# Mutating a nanobody against a CarD family regulator

The target is a CarD family transcriptional regulator from Clostridium bornimense, possibly a single domain of it.

Target sequence: MYNKGDKIVFPNQGVGIIDDIEPREFQDTMQDYYDIHLVNSTLKLMLPCNRMEVSNARLVSDSQTLDKYLNNLDYFLDNGCHSTNIDSKQRIKDNKSKLSSGTLKDYFEVILELTHIQNDSKLNSSEKQILYNARKILVDEISLSKNLTTIEATSLLDNSLAGI

Starting nanobody, numbered sequentially rather than by an antibody scheme: QVQLQESGGGLVQAGGSLRLSCAASGTSLGVVLSGWYRQAPGKQREWVAGIFSSGPTWYADFVKGRFTISRDNAKNTVFLQMNSLKPEDTAVYYCNRNYEGVGPSDWPWGKGTQVTVSS

Co-folded model of the target and the binder:
Amino acid sequence: MYNKGDKIVFPNQGVGIIDDIEPREFQDTMQDYYDIHLVNSTLKLMLPCNRMEVSNARLVSDSQTLDKYLNNLDYFLDNGCHSTNIDSKQRIKDNKSKLSSGTLKDYFEVILELTHIQNDSKLNSSEKQILYNARKILVDEISLSKNLTTIEATSLLDNSLAGI
Amino acid sequence: QVQLQESGGGLVQAGGSLRLSCAASGTSLGVVLSGWYRQAPGKQREWVAGIFSSGPTWYADFVKGRFTISRDNAKNTVFLQMNSLKPEDTAVYYCNRNYEGVGPSDWPWGKGTQVTVSS
Repeated sequence: MYNKGDKIVFPNQGVGIIDDIEPREFQDTMQDYYDIHLVNSTLKLMLPCNRMEVSNARLVSDSQTLDKYLNNLDYFLDNGCHSTNIDSKQRIKDNKSKLSSGTLKDYFEVILELTHIQNDSKLNSSEKQILYNARKILVDEISLSKNLTTIEATSLLDNSLAGI
Repeated sequence: QVQLQESGGGLVQAGGSLRLSCAASGTSLGVVLSGWYRQAPGKQREWVAGIFSSGPTWYADFVKGRFTISRDNAKNTVFLQMNSLKPEDTAVYYCNRNYEGVGPSDWPWGKGTQVTVSS
């Protein structure tokens, strides 16, 4: 159950803020809807509360939790958080599955893996889009959590990645 | 073209202090984040501290309050005050700057300054 003002990560969709919770009639019953706007977008959503409960949506992580990942990127490399030399079709399928789970850990893992591959070789166009979209969502999460502009949050993420 | 020059390194006993400076030649226009990294022999370069042009600071976990980043906008210089130094802090310290619209491969880096902490 989320409250007005909560900052939410919607996997693969974006980061949003609950503007209001309003009762609405649906199929002859009243149920609560979340009115949501996505940050850095004109897109607004109205979602029934029960639909949110079965989604992989989550609260934006606090600043301390983000810092554990941002300050410890080498932990992911040391734990074998990187692709084997596998087919790009399988890599795309695996990474899309991780991003659909919506966890902060999975987002960092995918971004680290694809950034590493981009640094050593070219990603194909599909993987470039996956990386771009995953980065955008994580940057928006960092921005909201740390009260940074999008430019500042991007610089923070890229600064953490520059040591790889 | 911006050039960065680190200074203030040296040899110090454990528990001592050093103040590193990073002077930049050229414009500070468009700077988003100024930062410090370090690299010990045989290890990967690691993040130490950063300061946004807007003011907020950010530190690596190992700093644990021992280091303080600051800047002097008038002198286009960023500082790292390093207190309670440990032998584990022995490394070459590099500064960098992140500019708006400039990707990581094009960020300027300094040549580094050696910090050696004896036990």

All structures and binding outcomes here are computational predictions, and none has been measured.

## Step 1: Asn98Val

The binder's Asn98, in CDR3, hydrogen-bonds to the side chain and backbone of target Ser155. In which direction does Asn98Val push predicted binding?

Downward, so the starting design remains the running best. The variant cannot be placed reliably on the target. Valine's side chain cannot form hydrogen bonds, which probably leaves Ser155 without a useful partner.

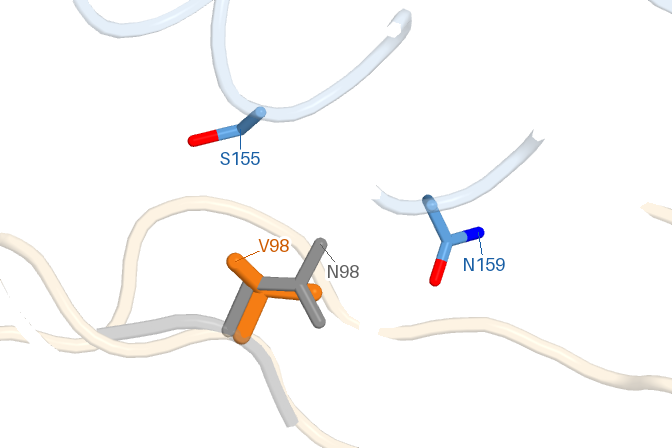
Asn98Val near target Ser155 and Asn159, with the old side chain gray, the new one orange and target residues blue. Each close-up shows one of several predicted models, with close polar atoms joined by dashes; the text goes by what most predictions agree on, which may be fewer bonds.

## Step 2: Asn96Leu

The binder's Asn96, also in CDR3, only grazes target Asn159. Briefly: Asn96Leu and predicted binding?

It improves greatly, and this variant becomes the running best. Leucine still only grazes Asn159, but binder Ser53 and Ser54 gain hydrogen bonds to target Glu152. Meanwhile, binder Val32 and Leu33 loosen their contacts, and Asn98 loses its bond to the target's backbone. The benefit seems indirect: leucine may settle the nanobody's loops into a better arrangement.

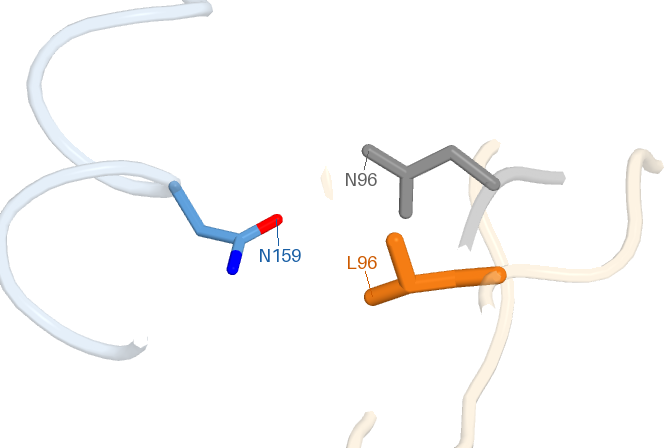
Asn96Leu beside target Asn159.

## Step 3: Phe52Arg

The binder's Phe52, in CDR2, rests against target Leu148, Glu152 and Leu156. What is the predicted verdict on Phe52Arg: tighter, looser or the same binding?

Much looser, with no dependable binding arrangement, so Phe52 stays. Although arginine could in principle pair with Glu152, a flexible, charged chain is probably a poor substitute for a flat, nonpolar ring beside the leucines.

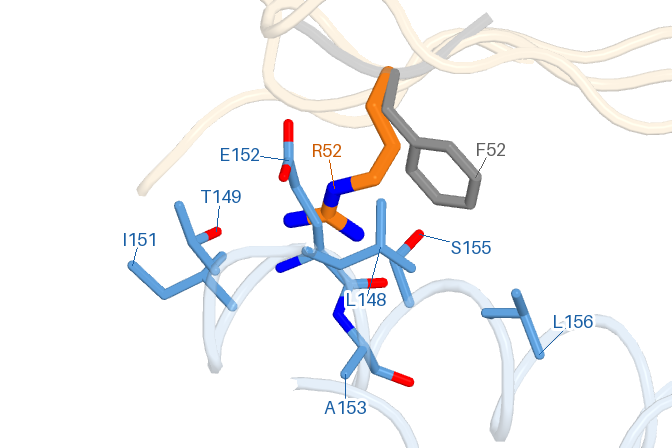
Phe52Arg laid onto the earlier design's pose, with target residues including Leu148, Glu152 and Leu156.

## Step 4: Phe52Ile

Isoleucine offers a different nonpolar shape where the binder's Phe52 meets target Leu148, Glu152 and Leu156. Which way does Phe52Ile move predicted binding?

Sharply downward, and the running best is unchanged. No convincing complex emerges. Hydrophobicity alone appears insufficient, perhaps because a shorter, branched side chain cannot cover the same surface.

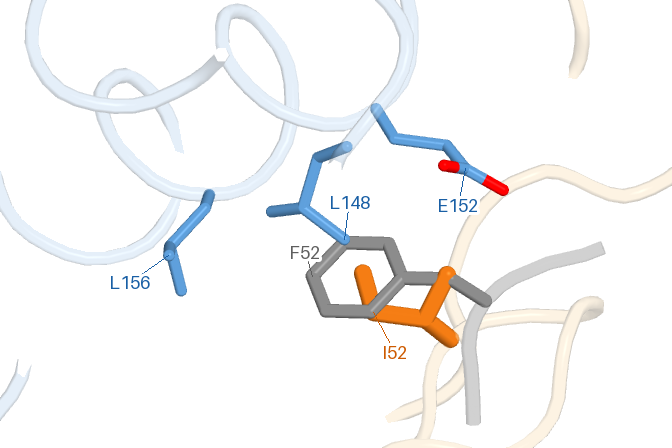
Phe52Ile with target Leu148, Glu152 and Leu156.

## Step 5: Phe52Tyr

Tyrosine adds a hydroxyl to the binder ring that lies against those same target residues. In short, what is Phe52Tyr expected to do to binding?

Impair it severely, so phenylalanine is retained. The variant's position on the target is uncertain. The site may lack room for the hydroxyl, or bury it without a hydrogen-bond partner.

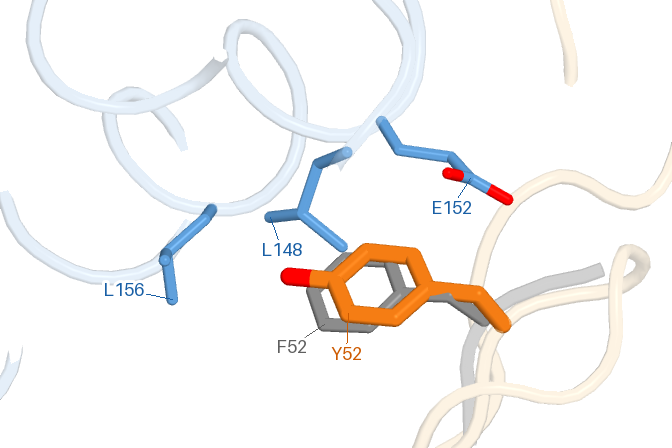
Phe52Tyr with target Leu148, Glu152 and Leu156.

## Step 6: Trp107Arg

The binder's Trp107, in CDR3, lies across target Asp158, Asn159 and Ala162. Is binding modelled as tighter, looser or the same with Trp107Arg?

Far looser, and Trp107 stays. Arginine hydrogen-bonds to Asn159 but gives up the ring's packing. Elsewhere, binder Asp61 loses hold of target Asn71, while binder Trp58 and Pro104 gain contacts with target Asp67 and Ala162, respectively. These gains apparently cannot replace a broad aromatic surface against the helix.

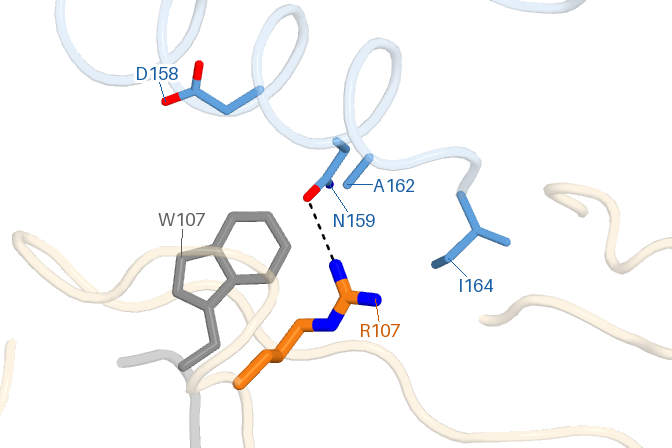
Trp107Arg with target Asp158, Asn159, Ala162 and Ile164.

## Step 7: Pro56Tyr

The binder's Pro56, in CDR2, touches Leu148 in a target loop. In which direction does Pro56Tyr shift predicted binding?

Upward, making this the running best, with Leu96 carried along. Tyrosine keeps the Leu148 contact and reaches target Lys146, both leaning on it and hydrogen-bonding to it. Binder Trp58 gains contacts with target Leu70, Asn71 and Asn159, although binder Phe52 loses Leu148 and Trp47 loses Leu156. A hydroxyl-tipped ring plausibly suits lysine, which has a nonpolar stem and a polar end.

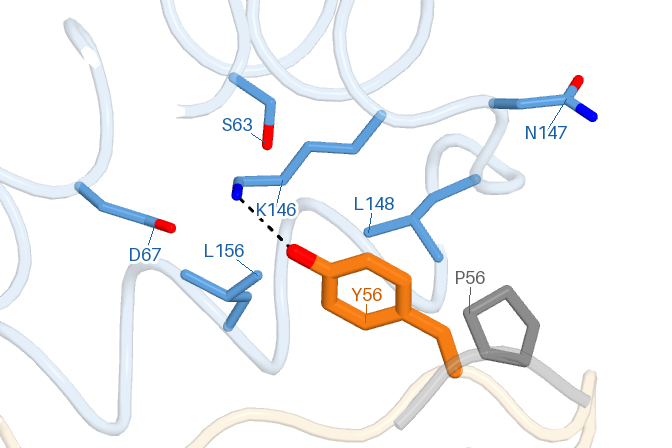
Pro56Tyr with target Lys146, Leu148 and nearby residues.

## Step 8: Leu33Ala

In the running best, the binder's Leu33, in CDR1, only brushes target Ser155 and Asn159. Briefly, how does Leu33Ala affect expected binding?

It impairs it badly, so Leu33 is kept. The variant finds no trustworthy pose. Such light contacts do not explain the loss, but leucine's bulk may support neighboring binder residues.

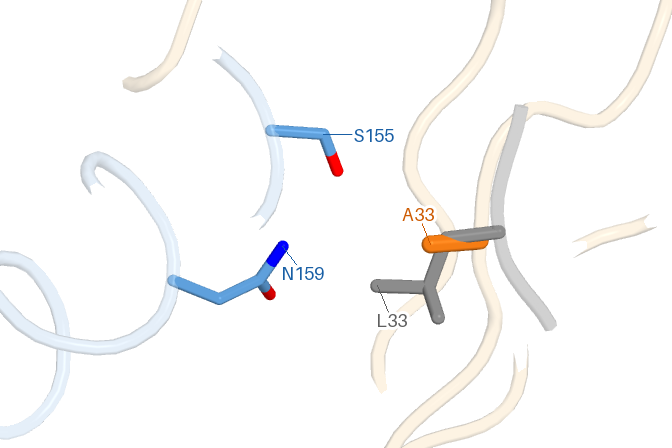
Leu33Ala with target Ser155 and Asn159.

## Step 9: Tyr59His

The binder's Tyr59, in CDR2, makes only glancing contact with target Asn71. What is the computed verdict on Tyr59His: tighter, looser or the same?

Looser, and Tyr59 remains. Histidine has no lasting contact with the target. Binder Trp58 loses its packing with target Leu70 and Asn159, and binder Ser53 loses a hydrogen bond to Glu152, though Trp47 picks up target Leu156 and Ser160. Tyrosine may help hold CDR2 in position.

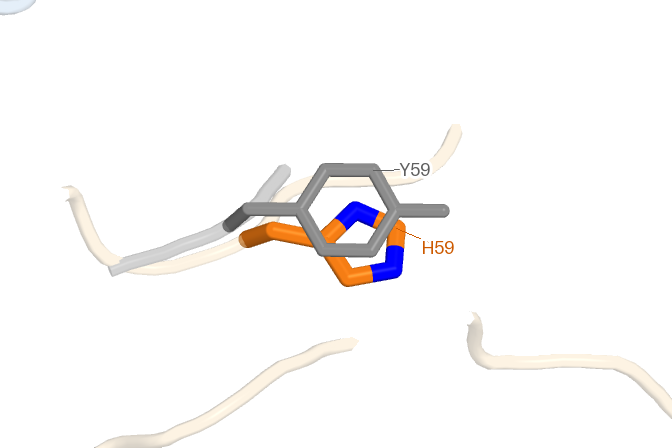
Tyr59His, with no target residue close enough to be drawn.

## Step 10: Leu96Pro

The binder's Leu96 sits at the base of CDR3, just within reach of target Asn159. Where does Leu96Pro send predicted binding?

Steeply downward, so leucine stays. No reliable complex is found. Proline restricts the backbone and removes its amide hydrogen, which could distort the strand leading into CDR3.

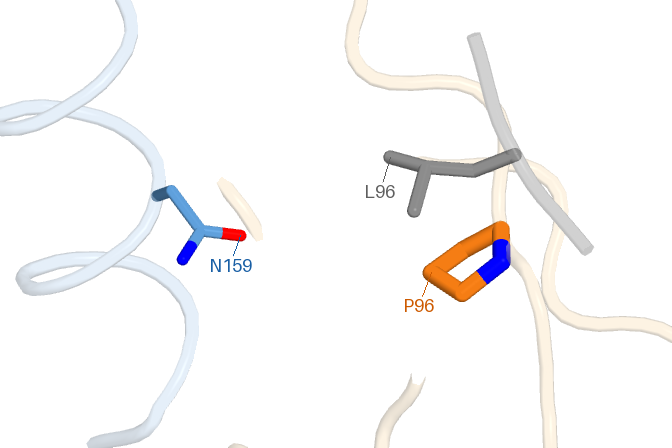
Leu96Pro beside target Asn159.

## Step 11: Leu33Thr

Threonine puts a small polar group where the binder's Leu33 skims target Ser155 and Asn159. What is the predicted effect of Leu33Thr on binding?

Severe impairment, leaving the running best as it is. As with alanine, the pose is uncertain. Both replacements are smaller and less hydrophobic than leucine, suggesting a need for nonpolar bulk here.

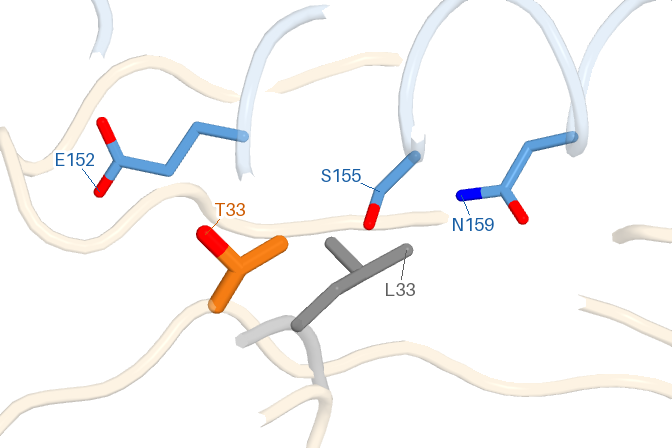
Leu33Thr with target Glu152, Ser155 and Asn159.

## Step 12: Tyr56Asn

The binder's Tyr56 lies against target Lys146 and Leu148 and hydrogen-bonds to the lysine. Should Tyr56Asn give tighter, looser or the same binding in the model?

Much looser, so Tyr56 is retained. Asparagine touches Leu148 and bonds to the backbone of target Asn147, but loses Lys146. Binder Phe52 and Trp47 recover their earlier leucine contacts, while Trp58 slips off target Asn159 and Ser160 and binder Asp61 releases Asn72. Neither proline nor asparagine engages Lys146, so tyrosine's reach probably matters.

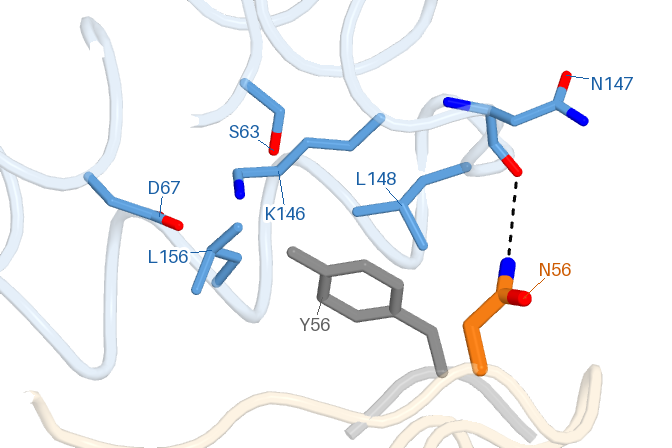
Tyr56Asn with target Lys146, Asn147, Leu148 and nearby residues.

## Step 13: Phe52Pro

The binder's Phe52 now rests on target Glu152 and Leu156. In which direction does Phe52Pro push computed binding?

Far downward, and phenylalanine stays. The variant has no credible placement. Proline removes the aromatic surface and may also bend CDR2. Together with arginine, isoleucine and tyrosine, it points to a site closely fitted to phenylalanine.

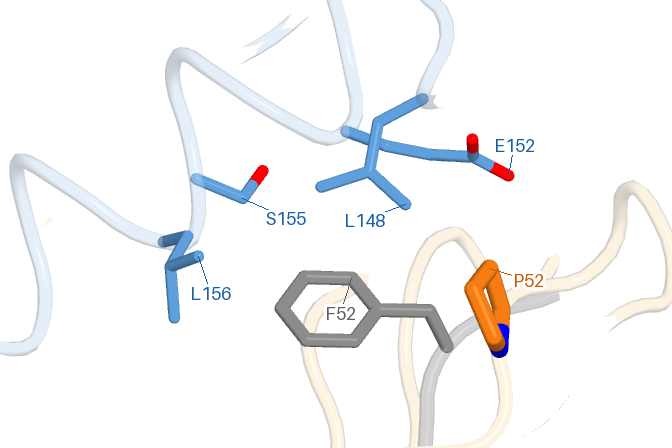
Phe52Pro with target Leu148, Glu152, Ser155 and Leu156.

## Step 14: Trp107Ile

The binder's Trp107 still covers target Asp158, Asn159 and Ala162. Briefly: Trp107Ile and expected binding?

It suffers heavily, so tryptophan is kept. The complex cannot be modelled with confidence. Since both charged arginine and nonpolar isoleucine fall short, the ring's size and flatness are likely what count.

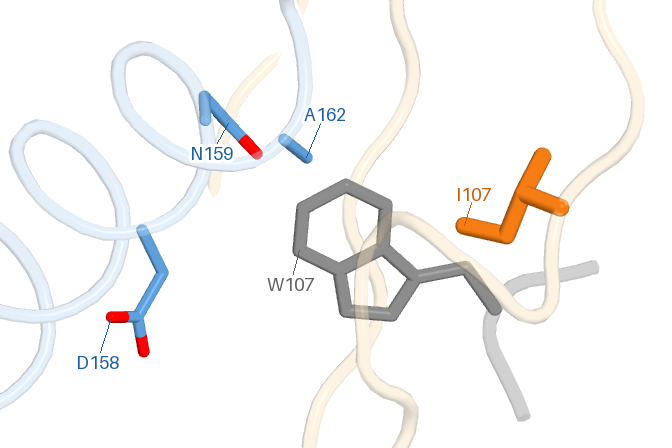
Trp107Ile with target Asp158, Asn159 and Ala162.

## Step 15: Trp58Thr

The binder's Trp58, in CDR2, contacts target Leu70, Asn71, Leu156, Asn159 and Ser160, and hydrogen-bonds to Asn71. What is the predicted verdict on Trp58Thr: tighter, looser or the same?

Far looser, and Trp58 remains. No well-defined pose results. Tryptophan bridges separate helical stretches of the target, a span that threonine is probably too small to cover.

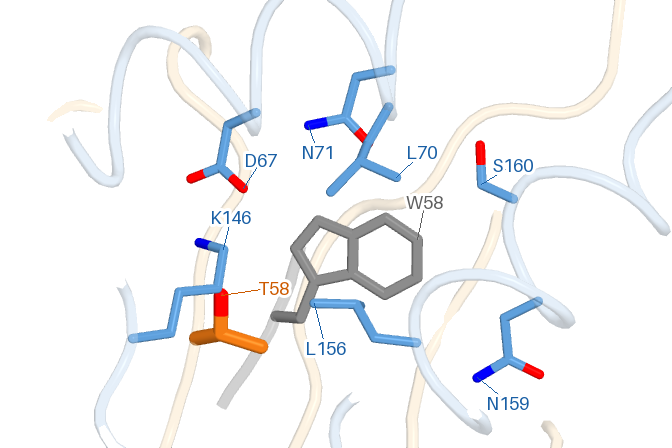
Trp58Thr with target residues including Leu70, Asn71, Leu156, Asn159 and Ser160.

## The overall best design

The best design carries Asn96Leu and Pro56Tyr. It is predicted to bind far better than the start, with a confidently modelled interface.

Final sequence: QVQLQESGGGLVQAGGSLRLSCAASGTSLGVVLSGWYRQAPGKQREWVAGIFSSGYTWYADFVKGRFTISRDNAKNTVFLQMNSLKPEDTAVYYCLRNYEGVGPSDWPWGKGTQVTVSS

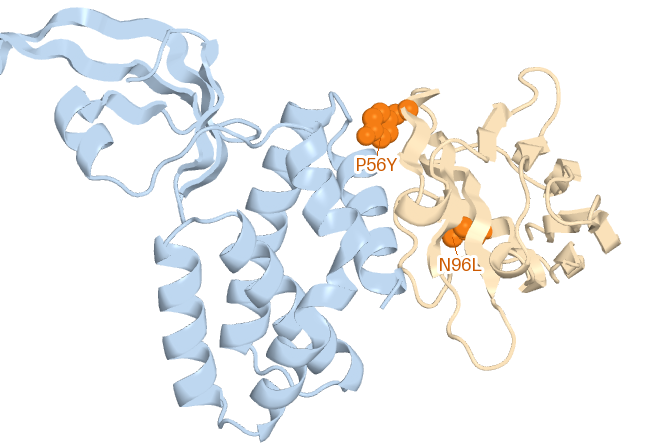
The final complex, with the target pale blue, the binder pale orange and the side chains that differ from the start as orange spheres.

## What this target wants from a binder

The predictions favor aromatic side chains along the target's helical face from Glu152 to Ala162. On the binder, that means phenylalanine at 52 against Glu152 and Leu156, tryptophan at 58 reaching across to Leu70 and Asn71, and tryptophan at 107 over Asp158, Asn159 and Ala162. Tyrosine at 56 extends the interface to target Lys146 and Leu148.

Polar partners complete the modelled fit. Binder Asn98 bonds to target Ser155 and Asn159, and is favored over valine. Binder Ser53 and Ser54 bond to Glu152, Tyr37 to Asn159, and Asp61 to Asn71 and Asn72, although these binder positions were never varied.

The predictions also favor leucine at binder positions 33 and 96 and tyrosine at 59, probably as structural support. They argue against shrinking Leu33 or the interface aromatics, trading rings for arginine, putting proline at 52 or 96, and adding even a hydroxyl to Phe52.